The target is beta-lactamase HcpC from an unclassified Pseudoalteromonas, possibly a single domain of it.

Target sequence: MLEQNPELTPETQALIEKAQRGDADAQCNLGLMYINGQGVAQSDEKAVEYYHLAAEQGNALGQCNLGVMYKRGKGVAQSDEKAVKYYQLAAGQGNALGQCNLGVMYERGKGVAQSDESG

Starting minibinder sequence: MSKKLSREELKEAVLKAFEELLEILKDPEEIDQAKKYAEKFREKSEKVPSDEDFLDVVEDALEFIHAILNRHKLSQ

Folding the sequences together gives this model.
């Protein structure tokens, strides 16, 4: 039985059931709900768990959002390298946010080797 | 290819992300906010002289796009 919020609506319950059945889009959306504390108690750690499930199934927004969590160290230990890994996965699917976030990491030299022409 | 984005290429990619956001939004106020932010982003990104300031402008725009897109997804 999943945790319930006192203001849990039928819509939120349906989303939670979809996420528990492995629906990647529902998992990403539930992660978003945990970030905002909307319909559920706010939790960065829970958001990361659901983003991870969605990202492992190839959900591009989930991959982007997980990348942001690693970049900022929210709900996980901060890691520029892991942020780049997930941005690369999203960018490889043509996701514009993933491409942009990845571009920023490369321009800042974060999470990438400083061996670009040994310069 | 992703390791060699110029400032112009990154600016264009952010503007494309705004375009994609605008195609899915239905709330007129959010549409107006996104259009205004995209214009402000373009102006700011052209006026900042340092790469560090440029990247800050890009990151702020990406956070805005993420927030609005995430809110829209929750309203489905």
């Amino acid at each position: 039985m999943l945790e319930q919020n006192p203001e849990l609506t039928p819509e939120t319950q349906a989303l939670i059931e979809k996420a528990q059945r492995g629906d990647a889009d529902a998992q990403c959306n539930l992660g978003l709900m945990y970030i905002n504390g909307q319909g559920v108690a706010q939790s960065d750690e829970k958001a990361v768990e659901y983003y991870h499930l969605a990202a492992e199934q190839g959900n591009a927004l989930g991959q982007c959002n997980l990348g942001v969590m690693y970049k900022r160290g929210k709900g996980v230990a901060q890691s520029d390298e892991k942020a780049v890994k997930y941005y690369q996965l999203a960018a490889g699917q043509g996701n514009a946010l993933g491409q942009c976030n990845l571009g920023v990491m490369y321009e800042r030299g974060k999470g990438v080797a400083q061996s670009d022409e040994s310069g | 290819m992703s390791k060699k984005l110029s400032r112009e290429e990154l600016k264009e990619a952010v503007l494309k992300a705004f375009e994609e956001l605008l195609e899915i939004l239905k709330d007129p106020e959010e549409i107006d906010q996104a259009k205004k932010y995209a214009e402000k982003f373009r102006e700011k990104s052209e006026k900042v002289p340092s790469d560090e300031d440029f990247l800050d402008v890009v990151e702020d725009a990406l956070e805005f796009i993420h927030a609005i897109l995430n809110r829209h997804k929750l309203s489905q």

All structures here are computed models of the complex, and every binding outcome is a prediction rather than a measurement.

The first candidate carries Leu74→Tyr in binder helix 3, and the predicted effect is strongly negative. Leucine lies against the target's Asn29, Leu32 and Met33, whereas tyrosine keeps only Asn29. Binder His66 also loses contact with target Leu97. The larger, rigid ring probably fits this partly nonpolar patch poorly. The starting design remains the baseline.

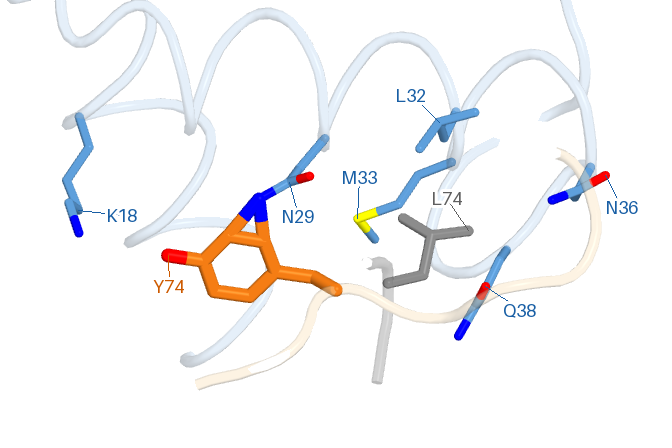
Leu74→Tyr near target Asn29, Leu32 and Met33, with the old side chain in gray, the new one in orange and target residues in blue. Here and below, any dashes link polar atoms that lie close in one sampled model; the text goes by what most predictions agree on, which may be fewer bonds.

For Lys73→Gln, the neighboring binder position, the predicted effect is positive. Lysine forms a salt bridge with target Asp25 and rests on Leu61. Glutamine gives up the bridge but keeps Leu61, packs against Asn29 and Leu32, and hydrogen-bonds to Asn29. Binder Asn70 also gains a hydrogen bond to target Asn65. A neutral amide, able to donate and accept hydrogen bonds, appears to suit this site better than a charge. This candidate becomes the baseline.

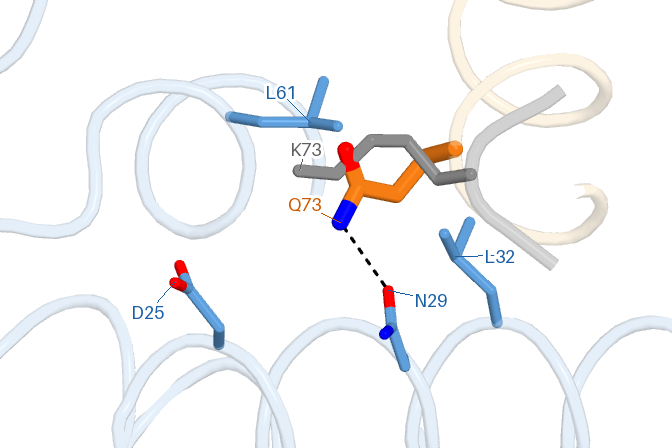
Lys73→Gln with target Asp25, Asn29, Leu32 and Leu61.

Ala17→Leu in helix 1 and Asp51→Leu in helix 3 together have a positive predicted effect. Alanine reaches only target Ala96, while leucine extends to Leu97 and Cys100. Binder position 51 goes from no stable contact to grazing target Glu107. Added nonpolar packing may help, as may removing an acid near that glutamate, but the contributions cannot be separated. Both mutations enter the baseline.

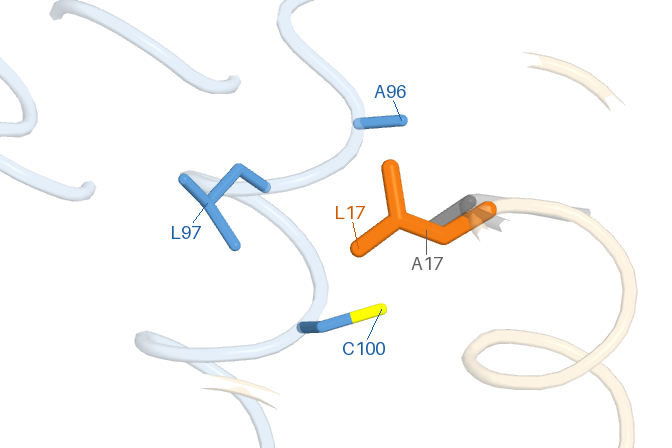
Ala17→Leu with target Ala96, Leu97 and Cys100.

The next candidate combines Lys3→Asn and Leu5→Met, in the binder's N-terminal loop, with His66→Arg in helix 3. Its predicted effect is positive. Asn3 settles against target Tyr106, which lysine only brushes, while Met5 loses leucine's backbone hydrogen bond to target Glu107. Arg66 retains histidine's hydrogen bond to target Asn65 and its packing on Val68 and Leu97, but leaves Cys64 and brings a like charge near Arg72. Binder Leu69 and Asn70 gain contact with target Leu61, and binder Gln73 shifts from target Leu32 to Asp25. These mixed changes single out no cause. All three mutations are carried forward.

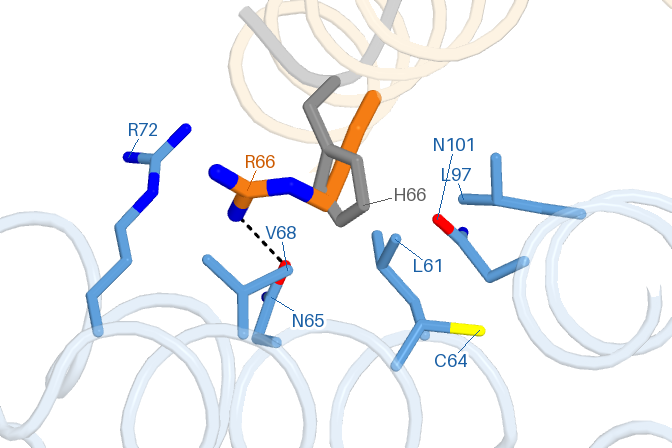
His66→Arg with target Cys64, Asn65, Val68, Arg72 and Leu97.

Pairing Asn3→Glu with Glu59→Asp gives a neutral predicted effect, so the baseline stands. Binder Glu3 makes only marginal contact with target Tyr106, and binder Leu17 loses target Cys100. In helix 3, aspartate preserves glutamate's salt bridges to target Lys71 and Arg108, whose flexible side chains can presumably accommodate the shorter acid.

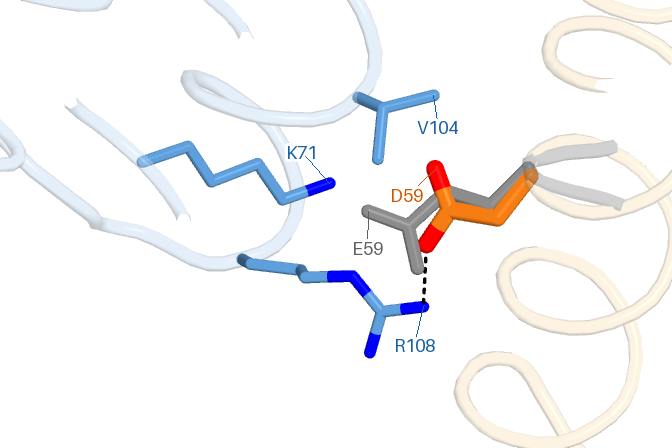
Glu59→Asp with target Lys71, Val104 and Arg108.

With Lys4→Arg and Leu17→Val, the prediction is essentially unchanged, and neither is retained. In the binder loop, arginine adds a salt bridge to lysine's existing contact with target Glu107. The smaller valine keeps target Ala96 but loses Leu97 and Cys100, while binder Val14 picks up Cys100. The gains and losses may offset each other, or each may be minor.

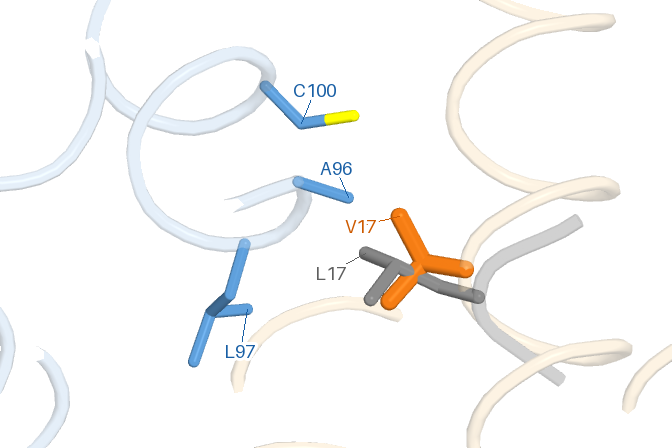
Leu17→Val with target Ala96, Leu97 and Cys100.

Ala13→Lys, Leu17→Phe and Leu69→Phe together have a strongly negative predicted effect and are discarded. In helix 1, Lys13 packs against target Cys100, which alanine only skims, while Phe17 loses Cys100 and keeps Ala96 and Leu97. In helix 3, Phe69 still meets target Leu61, but binder Gln73 and the Leu74 backbone lose their hydrogen bonds to target Asn29. The added bulk may displace the end of this helix, although no one mutation can be blamed.

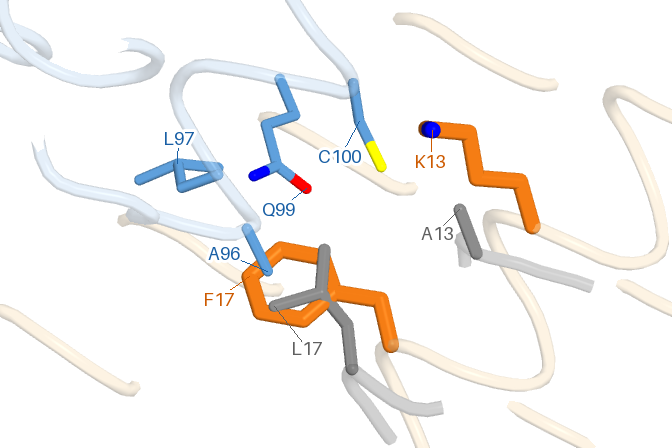
Leu17→Phe and Ala13→Lys with target Ala96, Leu97, Gln99 and Cys100.

The predicted effect of Glu20→Asp in helix 1 is neutral, leaving the baseline in place. Glutamate just reaches target Ala96, and aspartate has no persistent partner, consistent with a peripheral position. The model also loses the contact of binder Gln73 with target Asp25 and the backbone hydrogen bond from binder Leu74 to target Asn29, so neither appears essential.

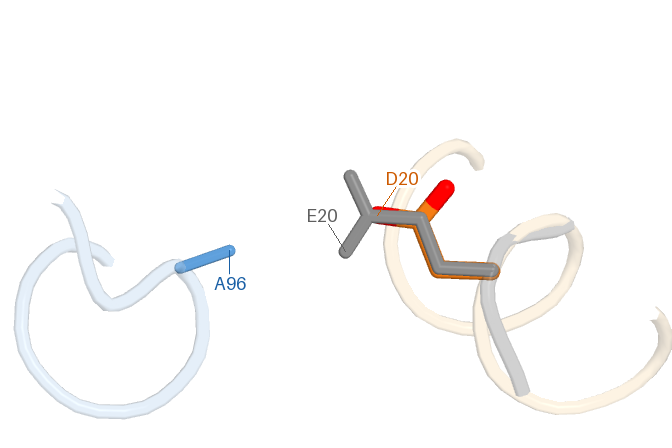
Glu20→Asp with target Ala96.

For Ala13→Leu, Glu52→Arg and Leu62→Met, the predicted effect is strongly negative, and the candidate is dropped. Binder Leu13 lies against target Gln99, and Arg52 loses glutamate's faint contact with target Arg108. In the middle of helix 3, methionine keeps target Cys100 and Asn101 but exchanges Leu97 for Val104. Binder Leu10, Val58 and Leu69 separate from target Cys100, Val104 and Leu61, respectively. This broad loss of nonpolar packing is a plausible cause, though it cannot be traced to one mutation.

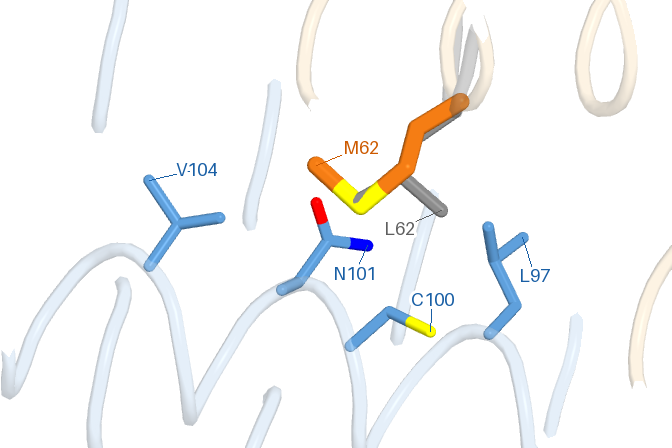
Leu62→Met with target Leu97, Cys100, Asn101 and Val104.

Ala13→Tyr with Leu62→Ile yields a negative predicted effect and is not kept. Binder Tyr13 meets target Gln99, while Ile62 holds target Cys100 and Asn101 but misses Leu97. Binder Leu69 again leaves target Leu61, and the Gln73 contact and Leu74 backbone bond lost with Glu20→Asp disappear too. Leucine's shape may matter at position 62, but both replacements come with a larger residue 13, which could equally be responsible.

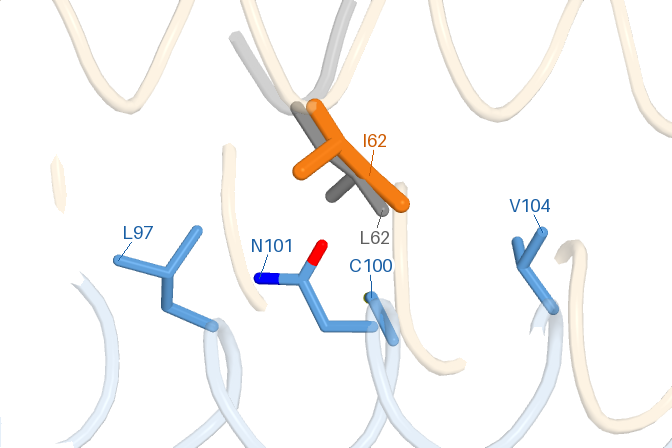
Leu62→Ile with target Leu97, Cys100, Asn101 and Val104.

On its own, Glu59→Gln has no appreciable predicted effect, and the baseline keeps glutamate. The uncharged amide gives up the salt bridges to target Lys71 and Arg108 and only grazes those residues and Val104. Binder Leu17 and Gln73 lose target Cys100 and Asp25, respectively. The bridges seem to contribute little overall, perhaps because water competes well for exposed charges.

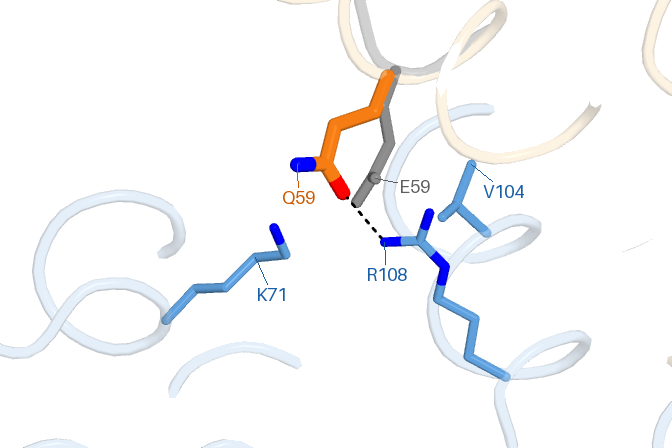
Glu59→Gln with target Lys71, Val104 and Arg108.

A candidate with Leu10→Phe, Glu52→Leu and Arg71→Tyr is predicted to be neutral and is not adopted. In helix 1, phenylalanine trades leucine's contact with target Cys100 for Gly103, Val104 and Glu107, while binder Val58 loses target Val104. Binder positions 52 and 71 remain at the fringe, near target Arg108 and Leu32, respectively. The ring appears to redistribute packing without improving it.

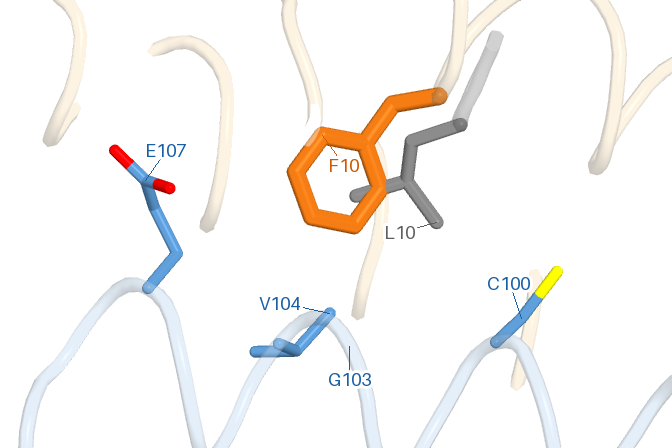
Leu10→Phe with target Cys100, Gly103, Val104 and Glu107.

Combining Leu10→Val with the reversion Gln73→Lys has a strongly negative predicted effect, so the baseline is unchanged. Binder Val10 loses target Cys100 and finds no other stable partner. Binder Lys73 keeps target Leu61 and restores the Asp25 salt bridge, but the hydrogen bonds from position 73 and the Leu74 backbone to target Asn29 are gone. This agrees with the earlier preference for glutamine, and the shortened residue 10 may add to the cost.

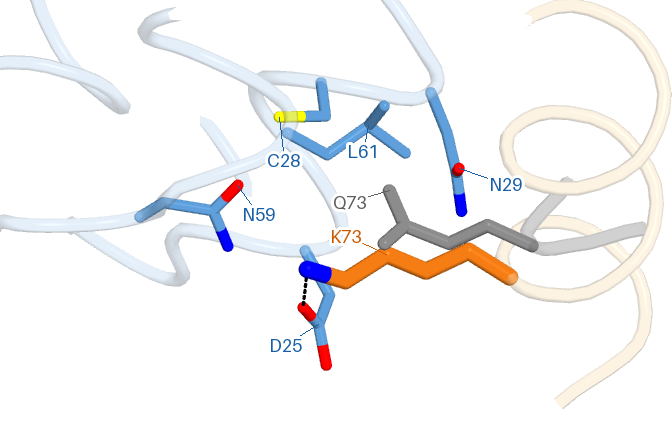
Gln73→Lys with target Asp25, Cys28, Asn29 and Leu61.

The predicted effect of Val14→Ile in helix 1 with Leu55→Val in helix 3 is negative, and both are set aside. Isoleucine firms up a weak contact with target Cys100, and valine adds target Val104 to leucine's partners, Glu107 and Arg108. However, binder Leu10, Leu62 and Leu69 lose target Cys100, Leu97 and Leu61, respectively. The local gains may come at the expense of how the helices sit as a whole.

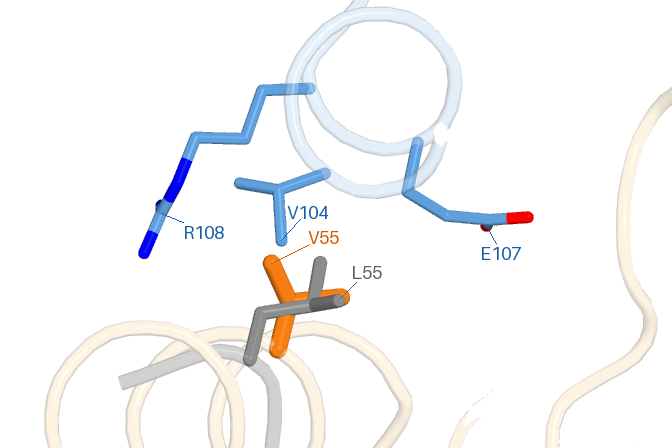
Leu55→Val with target Val104, Glu107 and Arg108.

Glu52→Ile and Asn70→Gln, both in helix 3, also have a negative predicted effect and are not retained. Binder position 52 stays in marginal contact with target Arg108. Gln70 keeps asparagine's hydrogen bond to target Asn65 and its packing on Leu32, but loses Leu61. Binder Leu69 also leaves target Leu61, Gln73 leaves target Asp25, and the Leu74 backbone bond to target Asn29 breaks. The longer amide may loosen this region, though its effect is not isolated.

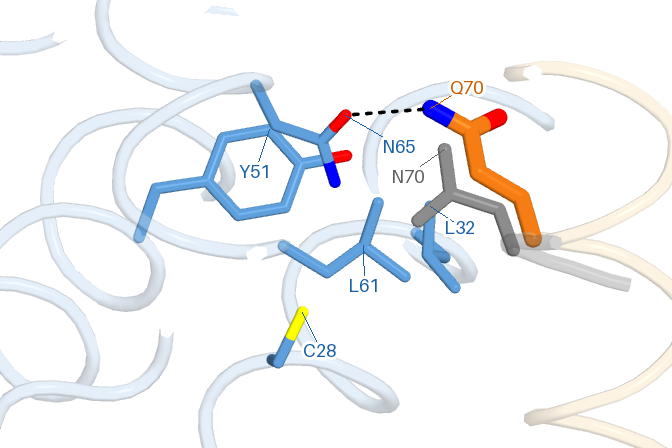
Asn70→Gln with target Cys28, Leu32, Leu61 and Asn65.

For Gln73→Gly alone, the predicted effect is negative, and glutamine stays. Removing the side chain eliminates the hydrogen bond to target Asn29 and the packing on Leu61, leaving only a trace of contact with Asp25. Binder Leu74 loses target Asn29 and Met33, and a new backbone hydrogen bond from binder Arg71 to Asn29 does not compensate. Glycine may also fray the helix end.

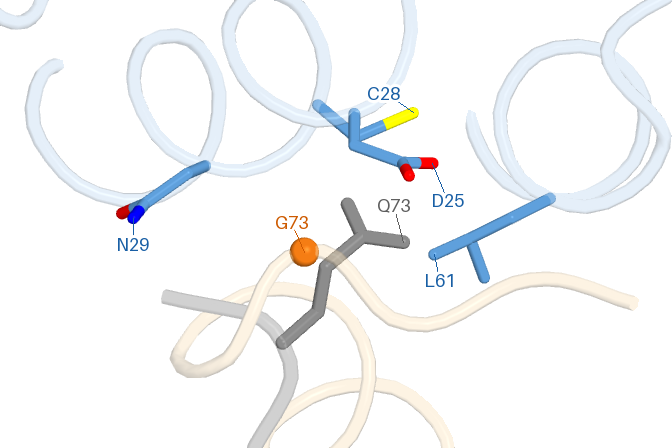
Gln73→Gly with target Asp25, Cys28, Asn29 and Leu61.

Ala13→Asp is neutral in its predicted effect and is not carried forward. Like alanine, aspartate only skims target Cys100, and binder Leu17 loses its contact with that residue. Position 13 apparently tolerates a small charged side chain.

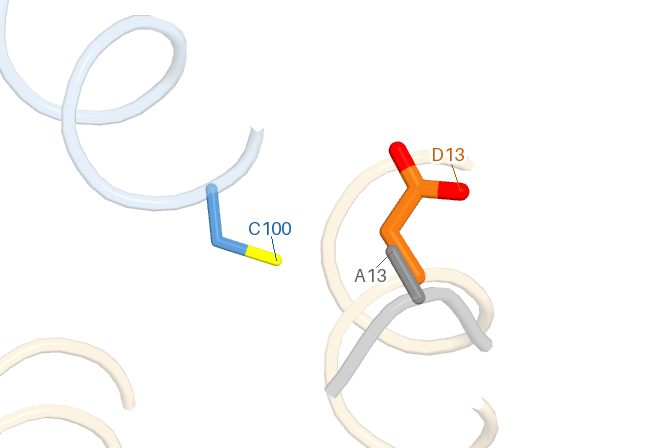
Ala13→Asp with target Cys100.

With Asn3→His and Leu17→Ile, the predicted effect is again negligible, and the baseline holds. Binder His3 loosens the contact with target Tyr106, while Ile17 keeps target Ala96 and Cys100 but not Leu97. The Gln73 contact with target Asp25 and the Leu74 backbone bond to target Asn29 also lapse. Together with the valine result, this suggests that several aliphatic residues can serve at position 17.

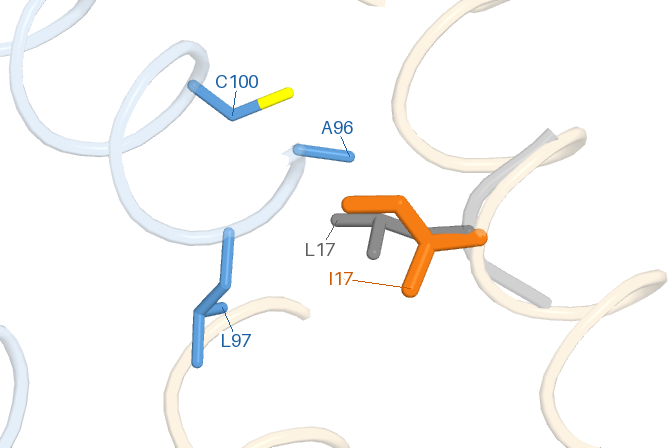
Leu17→Ile with target Ala96, Leu97 and Cys100.

The best design overall carries Lys3→Asn, Leu5→Met, Ala17→Leu, Asp51→Leu, His66→Arg and Lys73→Gln. Its interface is modeled with confidence, and the combined predicted effect relative to the starting design is strongly positive.

Final minibinder sequence: MSNKMSREELKEAVLKLFEELLEILKDPEEIDQAKKYAEKFREKSEKVPSLEDFLDVVEDALEFIRAILNRHQLSQ

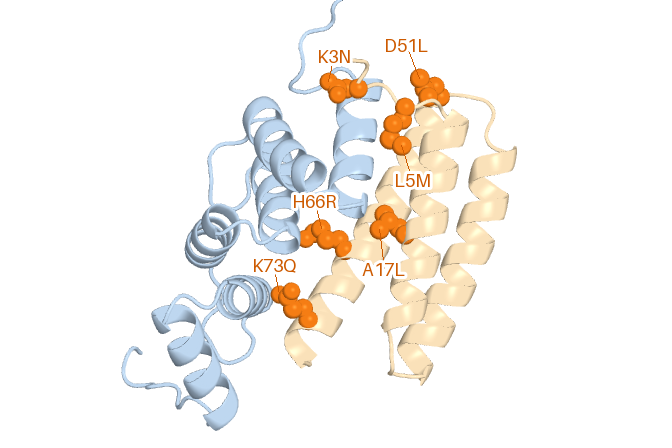
The whole final complex, with the target in pale blue, the binder in pale orange and side chains that differ from the start as orange spheres.

The predictions favor a binder whose helix 3 lies along the target, supported by helix 1. The clearest preferences, each backed by single mutations, are at the end of helix 3. Position 73 favors glutamine, hydrogen-bonded to target Asn29, over lysine or glycine. Position 74 favors leucine over tyrosine against target Leu32 and Met33. Nearby, the favored arrangement has binder Arg66 and Asn70 hydrogen-bonded to target Asn65 and binder Leu69 on target Leu61, a contact whose loss accompanies several negative outcomes.

Around target Ala96, Leu97 and Cys100, the predictions favor nonpolar side chains: leucine at binder position 62, leucine or possibly phenylalanine at 10, and a medium-sized aliphatic residue at 17. Binder Leu55 and Val58 extend the packing to target Glu107, Arg108 and Val104. Binder Asp56, Glu59 and Glu63 pair with the target's basic patch of Lys71, Arg72 and Arg108, although the charge at 59 is dispensable and the other acids are untested.

The evidence on what else to avoid comes from combined mutations and is less certain. The predictions disfavor candidates with a long or bulky residue at binder position 13, phenylalanine at 17 and 69, valine at 10, or glutamine at 70, and those that gain local contacts while pulling the binder's leucines off the target.